Mutating a helical minibinder against TsaE

The target is the tRNA threonylcarbamoyladenosine biosynthesis protein TsaE from Asticcacaulis, with this sequence: MTFSESDDCFLADDGATAEWGAWLATQLKAGDVVYLLGDLGAGKSTLARGLIRALTTPDEDVPSPTFTIVQTYEGRDFDIAHFDLYRLTDPEEVHEIGLFELADTHLCLIEWPQRLGHFAFDAPWIVRLKEEAAGRRVTLERPVA

The starting design is a minibinder of 75 residues: QSEEEEREFEEAQEEHLRTQRRILRRLARLRRRLKAAGGNDAELKREIREAFRELRRVSREFIAYKREYERRNAQ

The two are predicted to dock like this:
């Protein structure tokens, strides 16, 4: 196994990306918020799948959240909400759909957190993926109090 | 034709987003009511569980539709 325990590492392929996601899952609990950043094709879906399967089952169907606002998963110890906020063009909708209420009881994985505007969370985990050579680079910013 | 299928898919996407918003707003209201009741209302808990199941169901149904659309339009 070559996935890194560091906050900045190279991920050679989809397998490594999924394994890094699974490792990150071990650091998380209900109430945590993870911003997942990266361009299309940067490996966000692969990372999210590894993370969510580590908290649910190895065969959990974790499709891309494209054209959906949220998908929820029943985890072994706590539930997960995987958001794609691309279609949330008015930040005020965040309160209407109860995103903050979900974050009280779920691990929330948020794609397109830029849509939150001034409603951004105080202390998210921030995961950035960027294509690099034949693989990708992941960086992790841990929550700051 | 291809353009008509695209338009139909776009309409289905918009309806799906409207449906998800409706369920999420209902969930938000139910969860706020449960919190105001001190977290101890069995009927509200049941309604919340049912709303989460519906949210999962409609999401999975749309994803299946999207996958079928993409399969037919691959090329």
């Amino acid at each position: 196994m070559t996935f890194s325990e560091s906050d900045d590492c190279f991920l050679a392929d989809d397998g490594a990306t999924a394994e890094w996601g699974a490792w990150l899952a071990t650091q998380l609990k209900a109430g945590d918020v993870v911003y997942l950043l990266g361009d299309l094709g940067a490996g966000k879906s692969t990372l999210a799948r590894g993370l969510i399967r580590a908290l649910t089952t190895p065969d959990e169907d974790v499709p891309s959240p494209t054209f959906t606002i949220v998908q929820t998963y029943e985890g072994r110890d706590f539930d997960i909400a995987h958001f794609d906020l691309y279609r949330l063009t008015d930040p005020e909708e965040v309160h209407e759909i109860g995103l903050f209420e979900l974050a009280d009881t779920h691990l929330c994985l948020i794609e397109w957190p830029q849509r939150l505007g001034h409603f951004a969370f105080d202390a998210p985990w921030i995961v950035r993926l960027k294509e690099e050579a034949a693989g990708r680079r992941v960086t992790l910013e841990r929550p700051v109090a | 034709q291809s353009e008509e299928e695209e338009r139909e898919f776009e309409e289905a996407q918009e309806e799906h987003l409207r449906t998800q918003r409706r369920i999420l707003r209902r969930l938000a209201r139910l969860r706020r009511r449960l919190k105001a009741a001190g977290g101890n209302d069995a009927e509200l808990k049941r309604e919340i569980r049912e709303a989460f199941r519906e949210l999962r169901r409609v999401s999975r149904e749309f994803i299946a539709y999207k996958r079928e659309y993409e399969r037919r339009n691959a090329q």

The site on the target combines a loop and strand carrying F67, T68, I69 and V70 with the hydrophobic I97 and L102 and the acidic E93, E96 and E101. The binder lays two helices across it. The first presents residues from Q13 to R32, and the second from F52 to R67. All structures and effects described here are computed predictions, plausible but untested by experiment. Each mutant is made from the running best, initially the starting design, and compared with it.

The first mutant combines L24->E, F62->T and R67->L, and the predicted effect is strongly negative. In the starting binder, L24 sits against the target's I69, V70 and I97, F62 rests on the target's F67, and R67 forms a salt bridge with the target's D61. The mutant cannot be placed reliably on the target. A charge among hydrophobic side chains is a likely cost, but any of the three mutations could contribute.

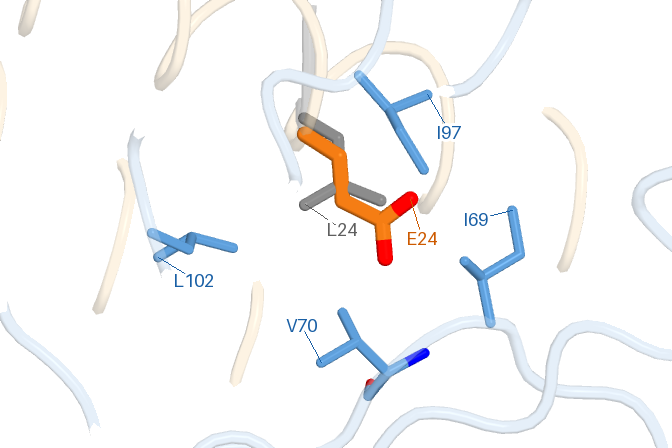
L24->E overlaid on the earlier design's pose, with the old side chain in gray, the new one in orange, and target residues I69, V70, I97 and L102 in blue. Dashes in these pictures mark polar contacts in a single prediction; the discussion ignores those that don't recur across predictions.

Q20->K, in the first helix, has a strongly negative predicted effect. The glutamine hydrogen bonds to the target's T68 and to the backbone of its I69 and V70. With lysine, no dependable binding arrangement emerges. A long, charged side chain probably fits poorly against this uncharged stretch.

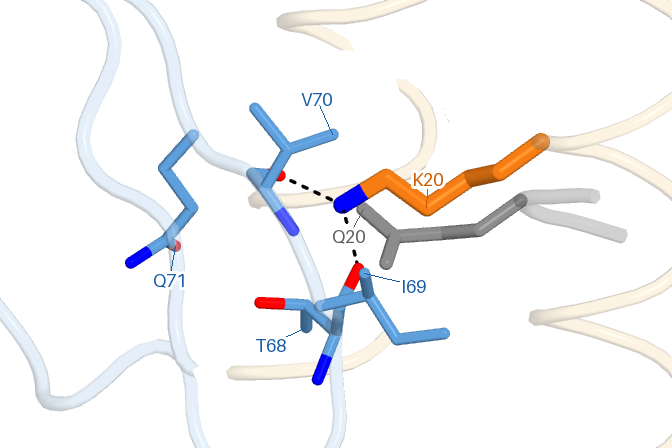
Q20->K beside target residues T68, I69, V70 and Q71.

For Q13->E, L24->P and F52->Y together, the predicted effect is negative and large. The original Q13 touches the target's F67, L24 occupies the hydrophobic patch, and F52 lies against the target's L102 and H106. The new contacts are uncertain. Proline in the middle of a helix is a natural suspect because it breaks the backbone hydrogen bonding, although this mutant does not isolate it.

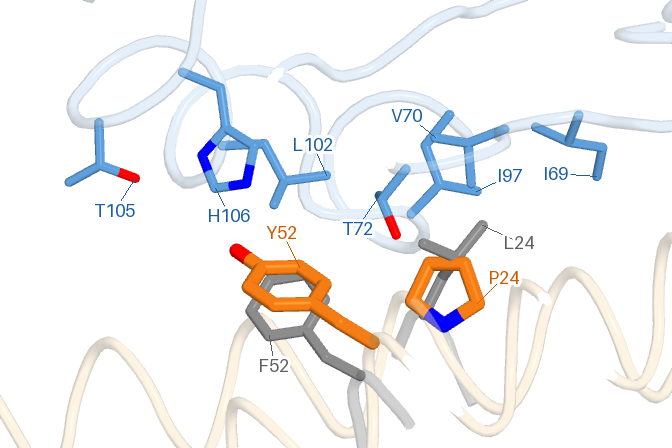
L24->P and F52->Y with target residues including I69, V70, I97, L102 and H106.

The mutation H16->F is predicted to be about neutral. Histidine at this first-helix position both touches and hydrogen bonds to the target's T68, while phenylalanine only touches it. The hydrogen bond therefore appears dispensable. A tie does not replace the running best, which is still the starting design.

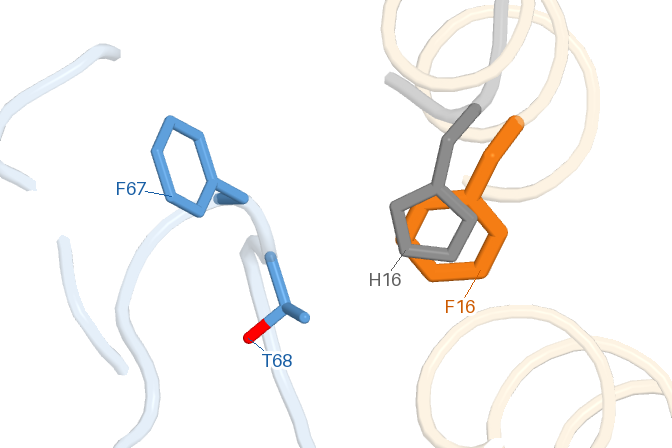
H16->F next to target residues F67 and T68.

Combining H16->A, A28->L and F62->I makes little predicted difference. The binder's A16 has no lasting contact, and its I62 only grazes the target's F67 and T68. Meanwhile L28 settles against the target's G98 and E101, where alanine hardly reached the surface. Gains and losses may cancel, or each may be small, and none of these mutations is kept.

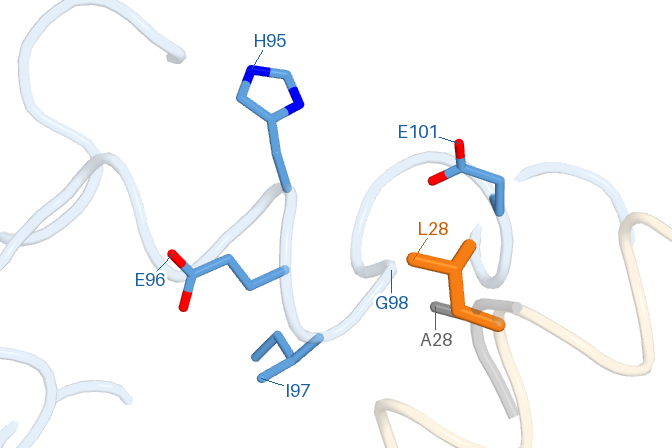
A28->L near target residues E96, I97, G98 and E101.

With Q20->A, the predicted effect is neutral. Alanine gives up the glutamine's hydrogen bonds and only brushes the target's T68 and I69, while the binder's S59 and R60 pick up contacts from the second helix. The mutation is not retained, but it suggests that the trouble with lysine lies more in what it adds than in the hydrogen bonds it removes.

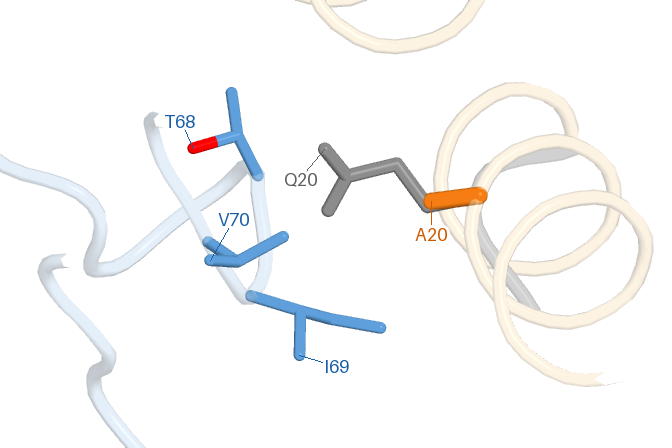
Q20->A with target residues T68, I69 and V70.

In the second helix, L55->V has a negative predicted effect. Leucine rests on the target's V70, which the shorter valine scarcely reaches, and the binder's H16 and Q20 also lose their hydrogen bonds to the target's T68. The position seems to need leucine's length, and valine's lower helix propensity may add to the cost.

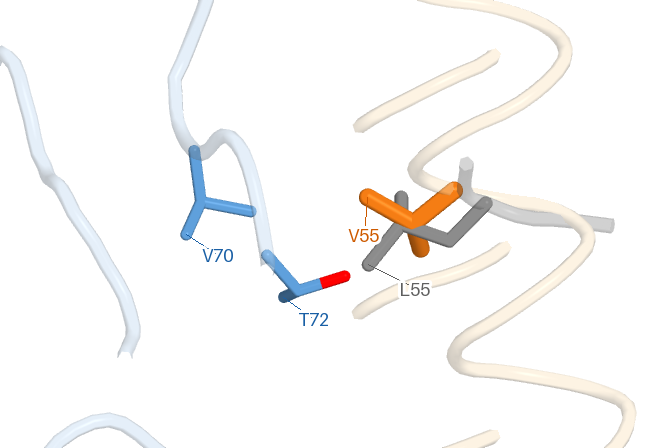
L55->V opposite target residues V70 and T72.

The next mutant carries L24->F, F52->W and R67->K, and its predicted effect is strongly negative. It has no well-defined position on the target, so its contacts cannot be compared. Both hydrophobic replacements are larger than the originals and may crowd the surface around the target's V70, I97 and L102. Their share cannot be separated from that of the lysine, which keeps the charge facing the target's D61.

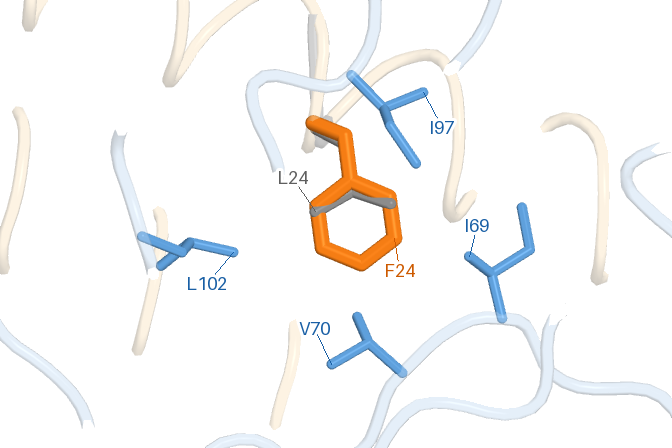
L24->F overlaid on the earlier design's pose, with target residues I69, V70, I97 and L102.

For L24->I alone, the predicted effect is strongly negative. Leucine fits against the target's I69, V70 and I97, yet its isomer yields no trustworthy complex. Isoleucine is similarly hydrophobic but branches next to the backbone, so the patch probably selects for shape. This fits the poor results of the other mutants that replace the binder's L24.

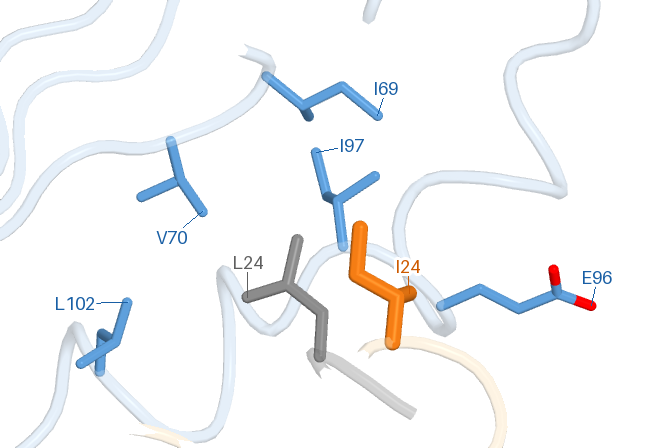
L24->I among target residues I69, V70, E96, I97 and L102.

K66->S, toward the end of the second helix, has essentially no predicted effect. Lysine skims the target's S64, T66 and F67, whereas serine lies against F67. That target ring also gains contact with the binder's F9 and E70 and loses it with Q13. It seems to accept several arrangements of neighbors, and the lysine stays.

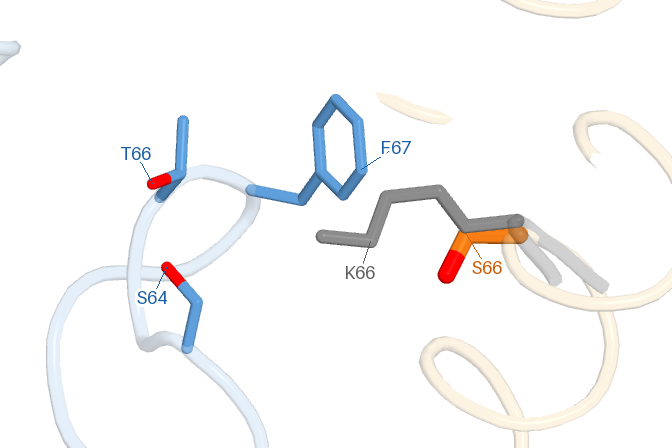
K66->S beside target residues S64, T66 and F67.

The predicted effect of R21->K is neutral. Like arginine, lysine reaches from the first helix to touch the target's I69 and form a salt bridge with its E93. It loses the packing against E93 and the hydrogen bond to the backbone of the target's R87. A positive charge on a long aliphatic stem appears sufficient, and the running best keeps arginine.

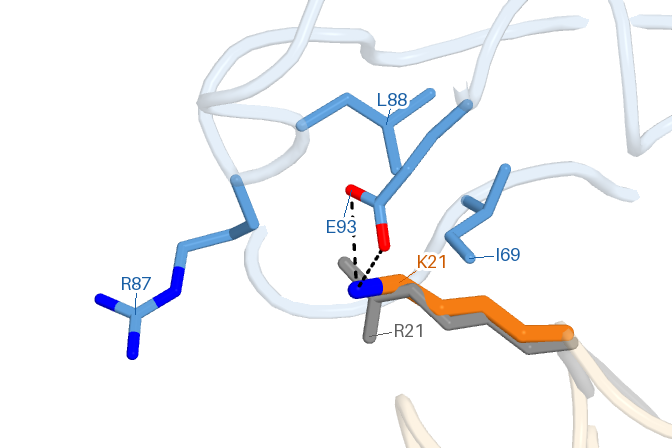
R21->K with target residues I69, R87, L88 and E93.

Q20->F gives a negative predicted effect. The ring lies against the target's T68, I69 and V70 in place of the glutamine's hydrogen bonds. The target's T68 also loses its hydrogen bond with the binder's H16 and its contact with L17. Alanine incurs those same losses without penalty, so the likelier cause is bulk where the helix passes close to the target.

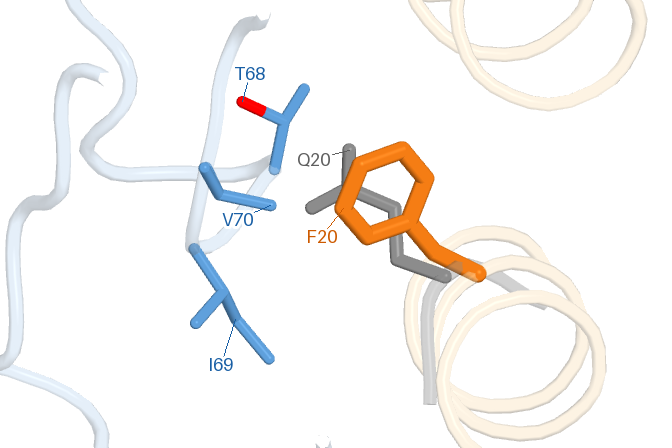
Q20->F against target residues T68, I69 and V70.

For R31->M, late in the first helix, the predicted effect is positive. Arginine leans on the target's E101 and hydrogen bonds to that residue's backbone and to the target's T105. Methionine drops those bonds, keeps the contact with E101 and reaches the target's L102. A flexible, nonpolar side chain plausibly covers this leucine better, extending the hydrophobic contact made by the binder's F52. This mutant becomes the running best.

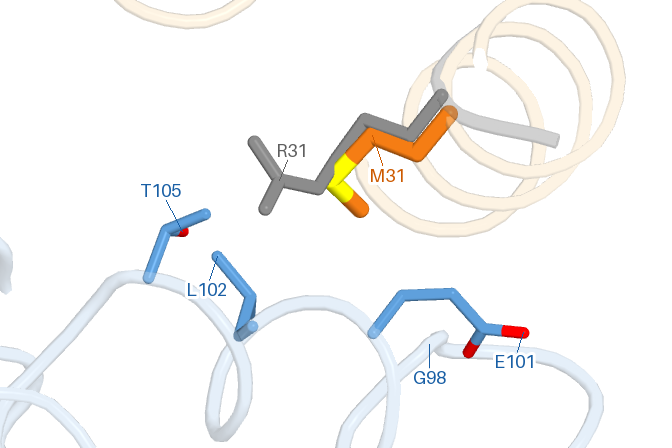
R31->M with target residues G98, E101, L102 and T105.

Adding E6->R, Q13->H and S59->N has a positive predicted effect. Binder position 6 makes no persistent contact before or after. H13 keeps the glutamine's contact with the target's F67 and adds a hydrogen bond to its backbone. N59 hydrogen bonds to the backbone of the target's V70, which serine only grazed. Fastening each helix to the target's main chain could explain the gain, though no single mutation can be credited. All three join M31 in the running best.

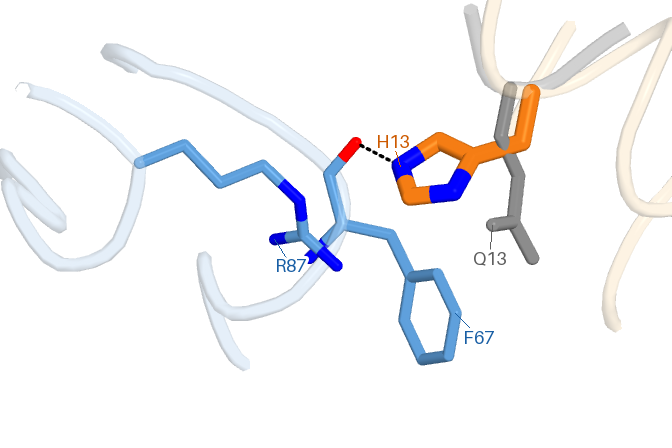
Q13->H near target residues F67 and R87.

On this background, the predicted effect of Q20->V is positive. Valine gives up the hydrogen bonds to the backbone of the target's I69 and V70 and simply nestles against I69. Elsewhere, the binder's R25 regains a salt bridge with the target's E93 that was lost in the previous step, and N59 comes to rest on the target's T68. Valine may fill space that alanine leaves empty, without phenylalanine's bulk or lysine's charge. Those residues were tried before the binder's N59 offered the target's V70 another hydrogen bonding partner, so the background may matter too. The valine is carried forward.

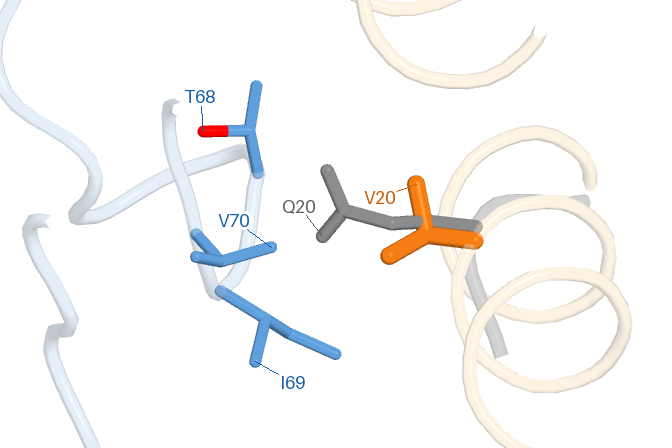
Q20->V with target residues T68, I69 and V70.

H13->W leaves the prediction about unchanged. Tryptophan preserves histidine's packing and backbone hydrogen bond with the target's F67 and also reaches the target's R87, while the binder's F62 returns to the target's F67. The contacts do not explain why this extra packing brings no gain. Either ring can donate a hydrogen bond, and the running best retains histidine.

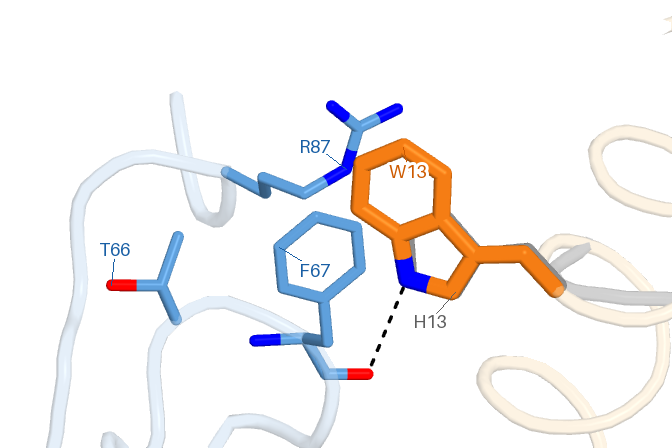
H13->W beside target residues T66, F67 and R87.

The best design overall carries E6->R, Q13->H, Q20->V, R31->M and S59->N. Their combined predicted effect relative to the start is strongly positive, and the interface is modelled with confidence. Its sequence is: QSEEERREFEEAHEEHLRTVRRILRRLARLMRRLKAAGGNDAELKREIREAFRELRRVNREFIAYKREYERRNAQ

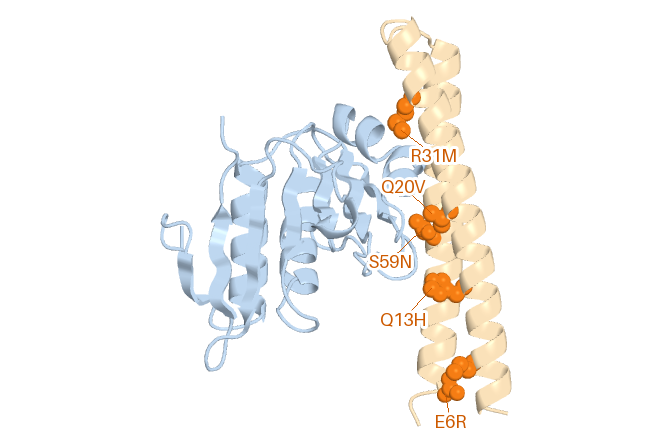
The whole final complex, with the target in pale blue, the binder in pale orange, and the side chains that differ from the start as orange spheres.

Against this target, the predictions favor a closely fitted hydrophobic center. On the binder, that means leucine at 24 against the target's V70 and I97, leucine at 55 against its V70, and a compact valine at 20 against its I69. Methionine at 31 extends the nonpolar surface to the target's L102, alongside phenylalanine at 52, which is never tested alone. Beside this center, the favored design hydrogen bonds to the target's backbone, through histidine or tryptophan at 13 and asparagine at 59.

Around the edge, positive side chains meet the target's acidic ones. Arginine or lysine serves at binder position 21, opposite the target's E93. The binder's R25, R32, K35, R56 and R67 also form modelled salt bridges, though their individual worth is untested. Binder positions 16 and 66 appear tolerant of change. The predictions argue against lysine or a bulky ring at 20, against shortening the side chain at 55, and against replacing leucine at 24, even with a residue as similar as isoleucine.